Substitutions in a Nanobody Against a Bro-N Domain-Containing Protein

The target is a Bro-N domain-containing protein from the Bacillus cereus group, and the binder is a nanobody.

Target sequence: MEKLQVFNHSEFGLLRVIQLDGQEMFDLENAAWSLGYTKVAKGRMYLRKDRINKVIQKADISVVVRDGQPYITEDGLYEFIFEAGTDKSK

Starting nanobody sequence: QVQLQESGGGLVQAGGSLRLSCTASGRTFSIPAMGWFRQAPGKEREFVATVMRVLGITDYADSVKGRFTISRDNAKNTVYLQMNSLKPEDTAVYYCAAPGLPRGGEYIDFYYWGQGTQVTVSS

In silico complex, binder last:
């Protein structure tokens, strides 16, 4: 049973958060949508999972999966914010 | 629940510039991005540019990169498309578009569309 909270974050919009071992964990995919880790193809917007995975690997971000959804710490979220402005070729 | 209104289209000579505007009204906080698509006669609608609501991250089709700039005025709920170095192949109806909220799955459709504004680039 998921222990999910949904915040309407002023900068991120709807953001799913769970509590794990006394620590808030943030829905990676919600954050990635909001931060523009996306591509438009054939009239639709898709997550750029290749960019997301590169950031995870580069910054050695810990990802925890709950109910099929990936979650990260606040520090991980800052790494994604930092990388969001970079060119995909960087 | 979101209405999009374009302006700024017209006729321009090759090498010229135009600036399109799109103003959103209604429940605008519920859309994560705004952008532009275009459709030339006899062709499929194609992506041009988007700008994300958070941080203003932009994306462009390769065909317009370096020539077009998308920007956003959050206070006015307006996005702009500055089109420079226009070419005859840029001739199209330009549509402002926005996706809805993400609901999971692998993609989000662009639900909201303006009426379109004609851009014609003569040689």
């Amino acid at each position: 049973m998921e222990k999910l909270q949904v915040f309407n974050h002023s900068e991120f919009g709807l953001l799913r958060v769970i509590q794990l071992d006394g620590q808030e964990m943030f829905d990676l995919e919600n954050a990635a949508w909001s931060l523009g880790y996306t591509k438009v193809a054939k009239g639709r917007m898709y997550l750029r999972k290749d960019r997301i995975n590169k950031v995870i690997q580069k910054a050695d971000i810990s990802v925890v999966v709950r109910d099929g959804q990936p979650y990260i710490t606040e520090d991980g979220l800052y790494e994604f914010i930092f990388e969001a402005g970079t060119d995909k070729s960087k | 629940q979101v209405q999009l209104q374009e302006s700024g289209g017209g006729l321009v000579q090759a090498g010229g510039s135009l600036r399109l505007s799109c103003t959103a009204s209604g429940r605008t906080f519920s859309i994560p991005a705004m952008g532009w698509f275009r459709q030339a006669p006899g062709k499929e609608r194609e992506f041009v540019a988007t700008v994300m609501r958070v941080l203003g991250i932009t994306d462009y089709a390769d065909s317009v990169k370096g020539r077009f700039t998308i920007s956003r005025d959050n206070a006015k709920n307006t996005v702009y498309l500055q089109m420079n170095s226009l070419k005859p192949e840029d001739t199209a109806v330009y549509y402002c578009a926005a996706p809805g909220l993400p609901r999971g799955g692998e993609y989000i459709d662009f639900y909201y569309w303006g009426q379109g504004t004609q851009v014609t680039v003569s040689s």

The structures and the binding outcomes below are all computed, best read as reasonable guesses from a prediction model and not as measurements. Residues are numbered sequentially along each chain shown.

1. The first variant carried V54F, L55A and D59I, all in CDR2 of the binder, and its binding was predicted to worsen. The parent, here the starting nanobody, had no settled placement on the target, and neither did the variant. With no dependable contacts on either side of the comparison, the structures do not explain the drop. The parent was kept.

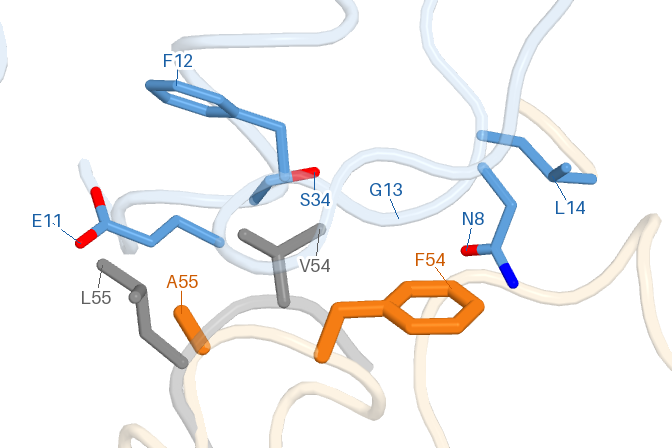
V54F and L55A in close-up, with the old side chains in gray, the new ones in orange and target residues, including Phe12, Leu14 and Ser34, in blue. Only one of the repeated predictions is pictured each time, with dashes for its possible hydrogen bonds; the description keeps to bonds found in a majority of the models.

2. The complex between the target and the D109G variant was predicted to bind about as tightly as the parent. This substitution removed a negatively charged side chain from CDR3. Neither model placed the binder reliably, so nothing can be said about what Asp109 or Gly109 did at the interface. The parent still stood, with Asp109 in place.

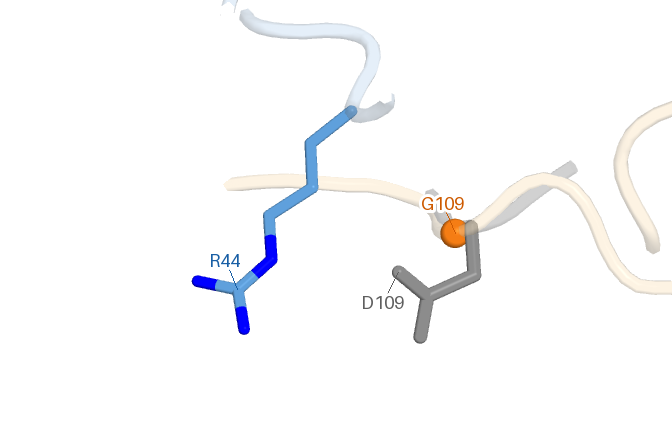
D109G in close-up, with the target's Arg44.

3. Binding of the nanobody to the target, given Y107P in CDR3, was predicted to rise. Tyr107 had no trustworthy contacts in the parent, whereas Pro107 rested against the target's Tyr46 in a pose that was now well defined. Proline is more rigid than other residues, which may have helped the loop hold a shape that suits this surface. Y107P was carried forward into a new parent.

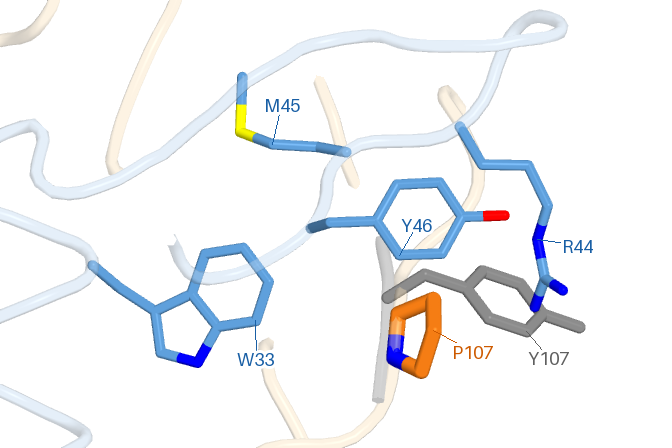
Y107P in close-up, with the target's Trp33, Arg44, Met45 and Tyr46.

4. With F29E (CDR1), V54S (CDR2) and G104I (CDR3) introduced together, binding to the target was predicted to weaken greatly. In the parent, Phe29 lay against the target's Asn8 and Leu14, Val54 covered Phe12 and Ser34, and the backbone of Gly104 hydrogen-bonded to Trp33. The variant had no reliable pose. A charged Glu29 probably suits the neighborhood of Leu14 poorly, but the three effects cannot be separated. The parent was retained.

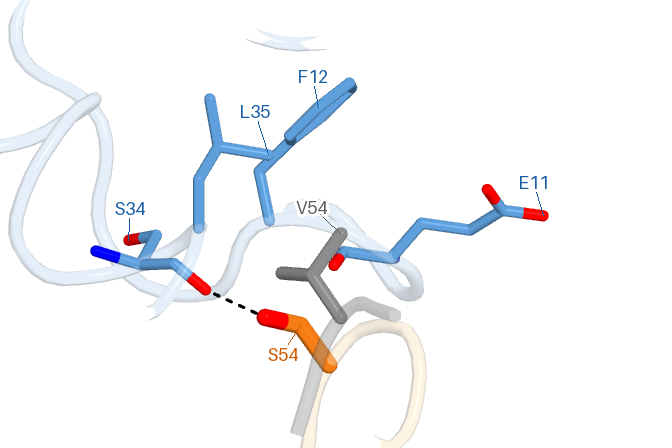
V54S in close-up, with the target's Glu11, Phe12, Ser34 and Leu35.

5. Next came P102T and I108D, both in CDR3, and binding was predicted to worsen by a wide margin. Pro102 had been lying against the target's Trp33. Ile108 had touched Trp33 and Met45 and shared a backbone-to-backbone hydrogen bond with Met45. No dependable placement survived. A likely contributor is the charge of Asp108, set where the target offers large nonpolar side chains. The parent was unchanged.

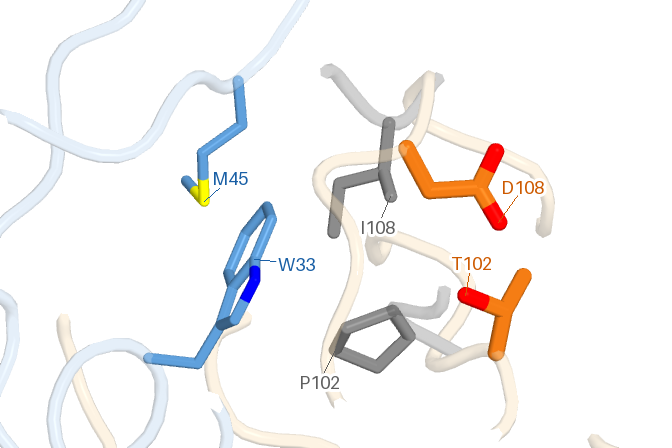
P102T and I108D in close-up, with the target's Trp33 and Met45.

6. The complex between the target and the variant with L55F (CDR2) and G104K (CDR3) was predicted to bind less tightly than the parent. Leu55 had sat against the target's Leu35, and the backbone of Gly104 had bonded to Trp33. The variant's pose was too uncertain to show either contact. Both new side chains are larger than the old ones, so crowding is possible, though the pair does not reveal which mattered. Neither was kept.

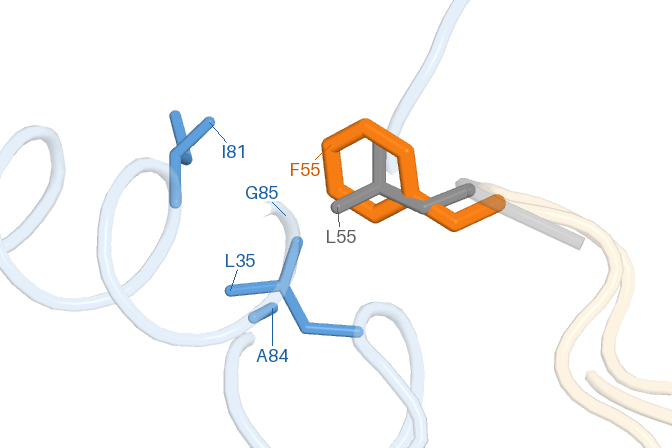
L55F in close-up, with the target's Leu35, Ile81, Ala84 and Gly85.

7. Binding of the nanobody, given P32I (CDR1), P99V and G104E (both CDR3), was predicted to drop. Two of the new residues made firmer contact than the prolines they replaced: Ile32 with the target's Trp33, and Val99 with Met45. Binder residues Leu101 and Glu106 also gained contacts with Trp33. Against this, Glu104 touched nothing steadily, and the backbone hydrogen bonds from Gly104 to Trp33 and from Gly105 to Glu29 disappeared. Those losses may have outweighed the gains. The parent remained.

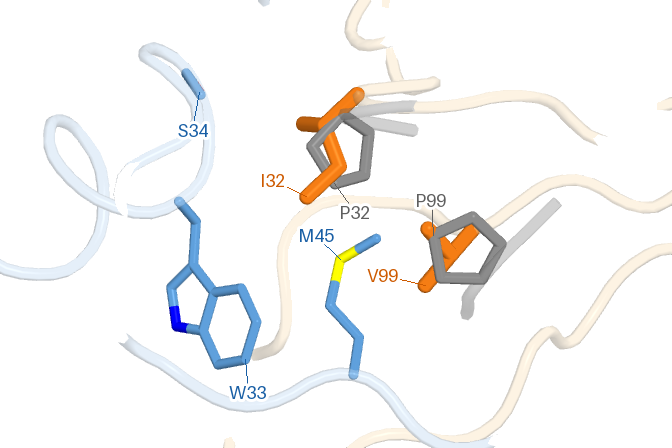
P32I and P99V in close-up, with the target's Trp33, Ser34 and Met45.

8. With M52R and V54I in CDR2 and F110D in CDR3, binding to the target was predicted to weaken. Arg52 gained a hydrogen bond to the target's Thr38 but gave up Met52's contact with Met45. Ile54 still covered Phe12 and now reached Glu11 and Leu35. Phe110 had rested on Val40 and Met45, while Asp110 held no lasting contact, perhaps because a charged group gains little beside nonpolar ones. The whole pose also shifted, so blame cannot be assigned. The parent stayed.

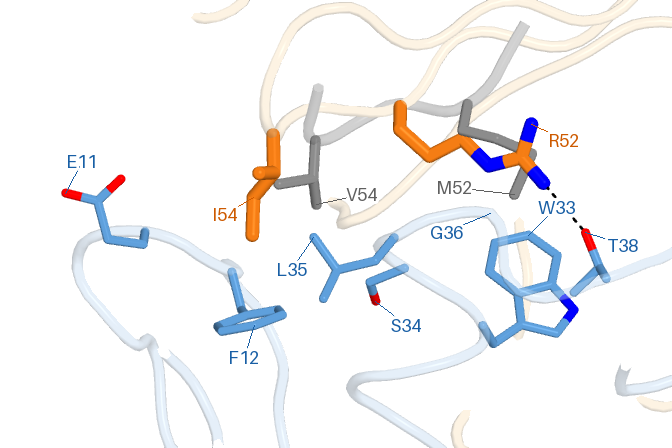
M52R and V54I in close-up, with target residues including Phe12, Leu35, Gly36 and Thr38.

9. The substitution I108V, in CDR3, was then tested alone, and binding was predicted to hold. Val108 kept everything Ile108 had: contact with the target's Trp33 and Met45, and the backbone-to-backbone hydrogen bond with Met45. Both side chains are branched and nonpolar, and valine is only slightly smaller, which fits the unchanged result. With no gain to carry forward, the parent kept Ile108.

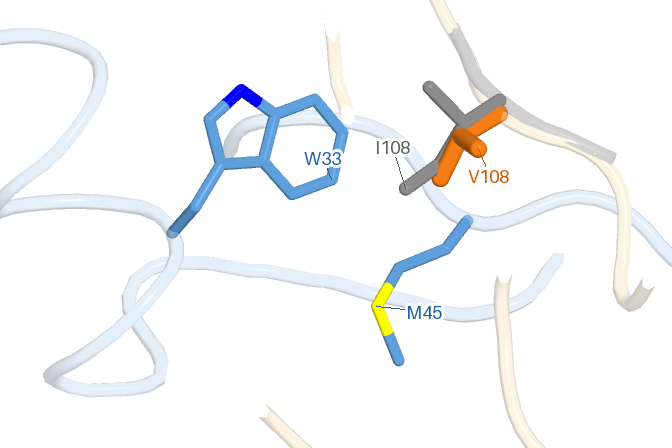
I108V in close-up, with the target's Trp33 and Met45.

10. The complex between the target and the G104I variant was predicted to bind far less tightly than the parent. This was a single CDR3 substitution, so the loss belongs to it alone. Gly104 had offered its backbone to the target's Trp33 in a hydrogen bond, and with Ile104 no reliable pose remained. Glycine has no side chain, so the likeliest reading is that there was little room here for a bulky one. Gly104 was kept.

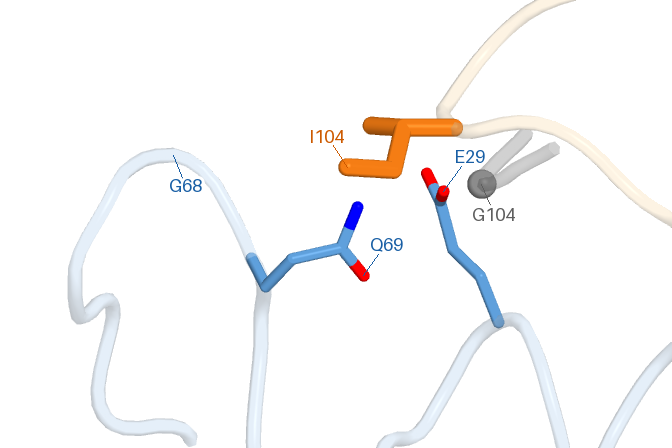
G104I in close-up, with the target's Glu29, Gly68 and Gln69.

11. Binding of the nanobody, given M52I and L55R in CDR2 and P107V in CDR3, was predicted to drop. It did so despite some attractive new contacts: Arg55 formed a salt bridge with the target's Glu11, and the binder's Glu106 formed one with Lys49. Ile52, however, no longer reached Met45, Val54 left Ser34, and Gly104 lost its backbone bond to Trp33. Val107 still touched Tyr46. The added charge pairs evidently did not compensate in the model. The parent was not replaced.

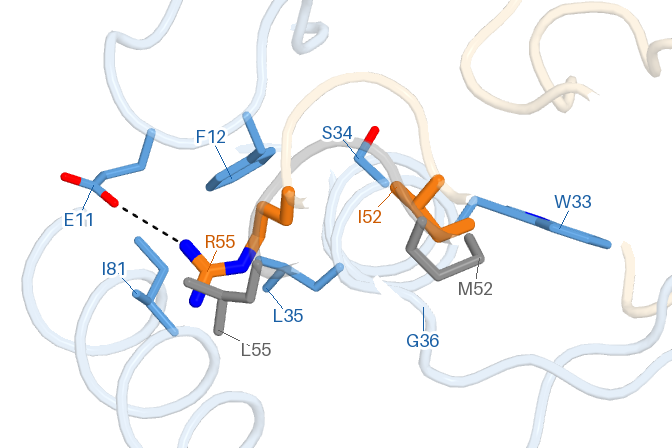
M52I and L55R in close-up, with target residues including Glu11, Leu35 and Gly36.

12. With M52F (CDR2) and L101Y (CDR3) introduced, binding to the target was predicted to improve. Phe52 kept Met52's contacts with the target's Gly36 and Met45 and added Thr38. Leu101 had made no steady contact, whereas Tyr101 lay against Leu14. Larger aromatic side chains probably covered more of the nonpolar surface, although the two contributions were not separated. Both substitutions passed into the new parent.

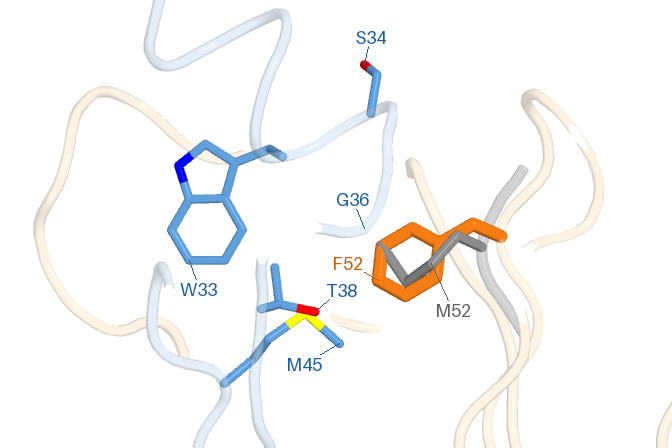
M52F in close-up, with the target's Trp33, Ser34, Gly36, Thr38 and Met45.

13. The next variant combined F29I (CDR1) with Y101M and F110N (both CDR3), and its binding was predicted to worsen. Ile29 still touched the target's Asn8 and Leu14 and even gained a backbone-to-backbone hydrogen bond with Leu14. Met101 also stayed on Leu14. Asn110 lost Phe110's contacts with Val40 and Met45, and elsewhere Leu55 left Leu35. The polar Asn110 is a plausible weak point, not a proven one. The parent was kept.

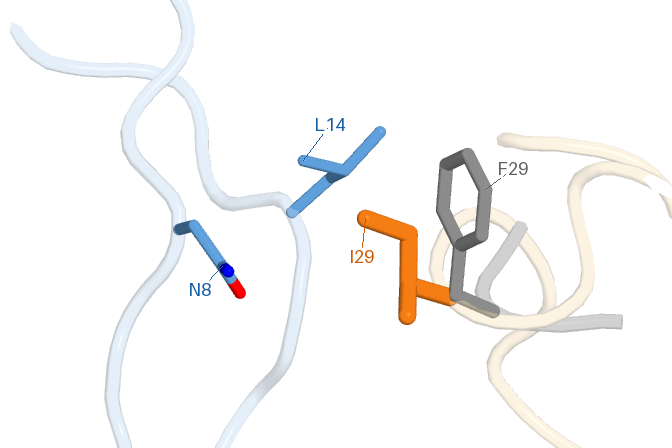
F29I in close-up, with the target's Asn8 and Leu14.

14. The complex between the target and the variant with G105R and I108T, both in CDR3, was predicted to bind far less tightly than the parent. The backbone of Gly105 had bonded to the target's Glu29, while Ile108 had covered Trp33 and paired through its backbone with Met45. No dependable pose was left. Arginine's charge is opposite to that of Glu29, but its bulk may have been hard to fit, and threonine is more polar than isoleucine. The parent stood.

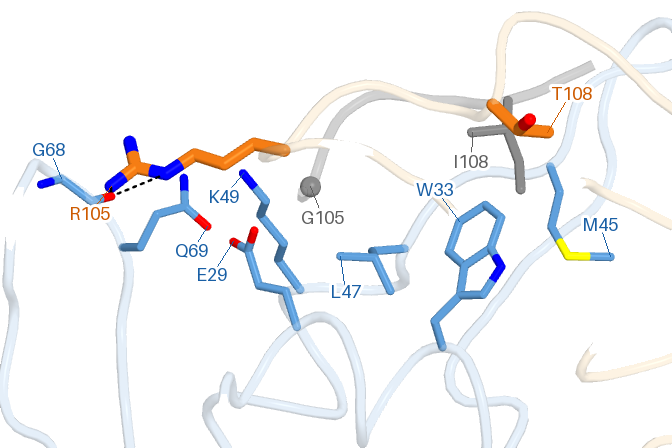
G105R and I108T in close-up, with target residues including Glu29, Trp33 and Met45.

15. Binding of the nanobody, given I57M (CDR2), Y101F and E106Y (both CDR3), was predicted to rise. Ile57 had touched the target's Lys88, while Met57 reached Gly36, Tyr37 and Lys90. Phe101 kept Leu14 and added Val6 and Arg16. Glu106 had only grazed Trp33, whereas Tyr106 lay against Glu29, Trp33 and Leu47. Replacing an acidic residue near Glu29 with an aromatic one plausibly helped. The backbone bonds from Gly104 and Gly105 were lost, so they were not indispensable. All three substitutions were carried forward.

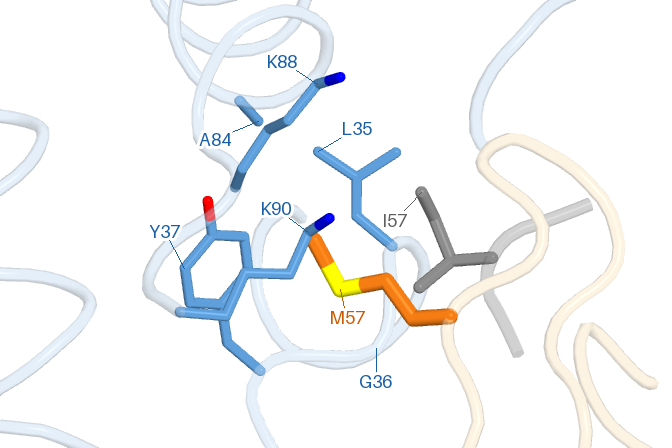
I57M in close-up, with target residues including Gly36, Tyr37, Lys88 and Lys90.

16. With D59S (CDR2) and P102L (CDR3) introduced, binding to the target was predicted to weaken greatly. Asp59 had formed a salt bridge with the target's Lys39, and its side chain had hydrogen-bonded to the backbone of Val40. Ser59 merely brushed Thr38. Pro102 had covered Trp33 and bonded through its backbone to Arg16, while Leu102 just grazed Arg16. Serine carries no charge to pair with Lys39, a probable part of the loss. The parent was retained.

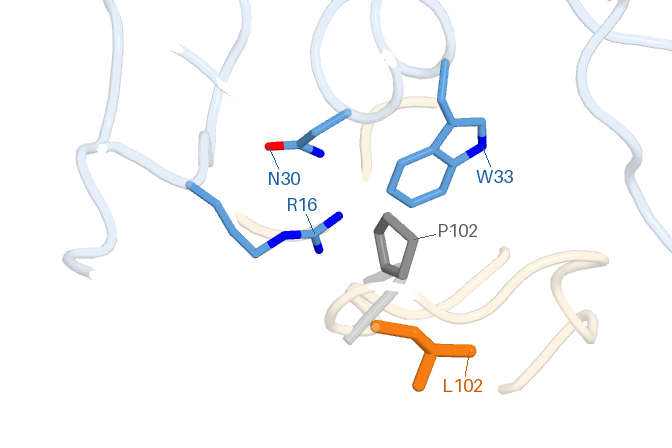
P102L in close-up, with the target's Arg16, Asn30 and Trp33.

The best design overall was therefore the variant from paragraph 15, which carries M52F, I57M, L101F, E106Y and Y107P relative to the start. It was predicted to bind far better than the starting nanobody, in a confidently modeled pose.

Final nanobody sequence: QVQLQESGGGLVQAGGSLRLSCTASGRTFSIPAMGWFRQAPGKEREFVATVFRVLGMTDYADSVKGRFTISRDNAKNTVYLQMNSLKPEDTAVYYCAAPGFPRGGYPIDFYYWGQGTQVTVSS

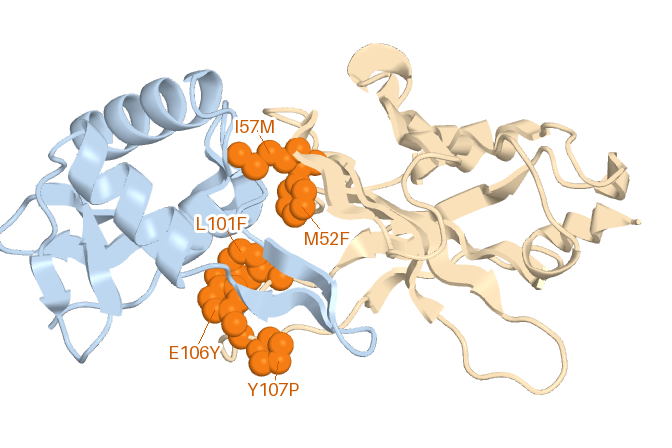
The whole final complex, with the target in pale blue, the binder in pale orange and the side chains that differ from the start as orange spheres.

What this target wants from a binder, as far as the predictions go, is a broad nonpolar and aromatic surface with a few well-placed charges. The center is the target's Trp33 and Met45, which favor a branched nonpolar residue at 108: valine matched isoleucine, while aspartate and threonine appeared only in variants that fared far worse. Around that center, the predictions favor phenylalanine at 52, 101 and 110, tyrosine at 106, and proline at 102 and 107. Polar or charged replacements at 110 lost their contacts, though always alongside other substitutions. Phe29 and Leu55 add nonpolar cover near Leu14 and Leu35.

Charge is favored where it has a partner. Asp59 pairs with the target's Lys39, and in the final model Asp109 pairs with Arg44, although D109G was neutral when tried before any pose had settled. New salt bridges elsewhere did not rescue a variant that lost other contacts.

The clearest thing to avoid is a bulky side chain at 104, where isoleucine alone was ruinous in the model and lysine and glutamate appeared only in weaker combinations. Most other warnings come from grouped substitutions and deserve testing one at a time.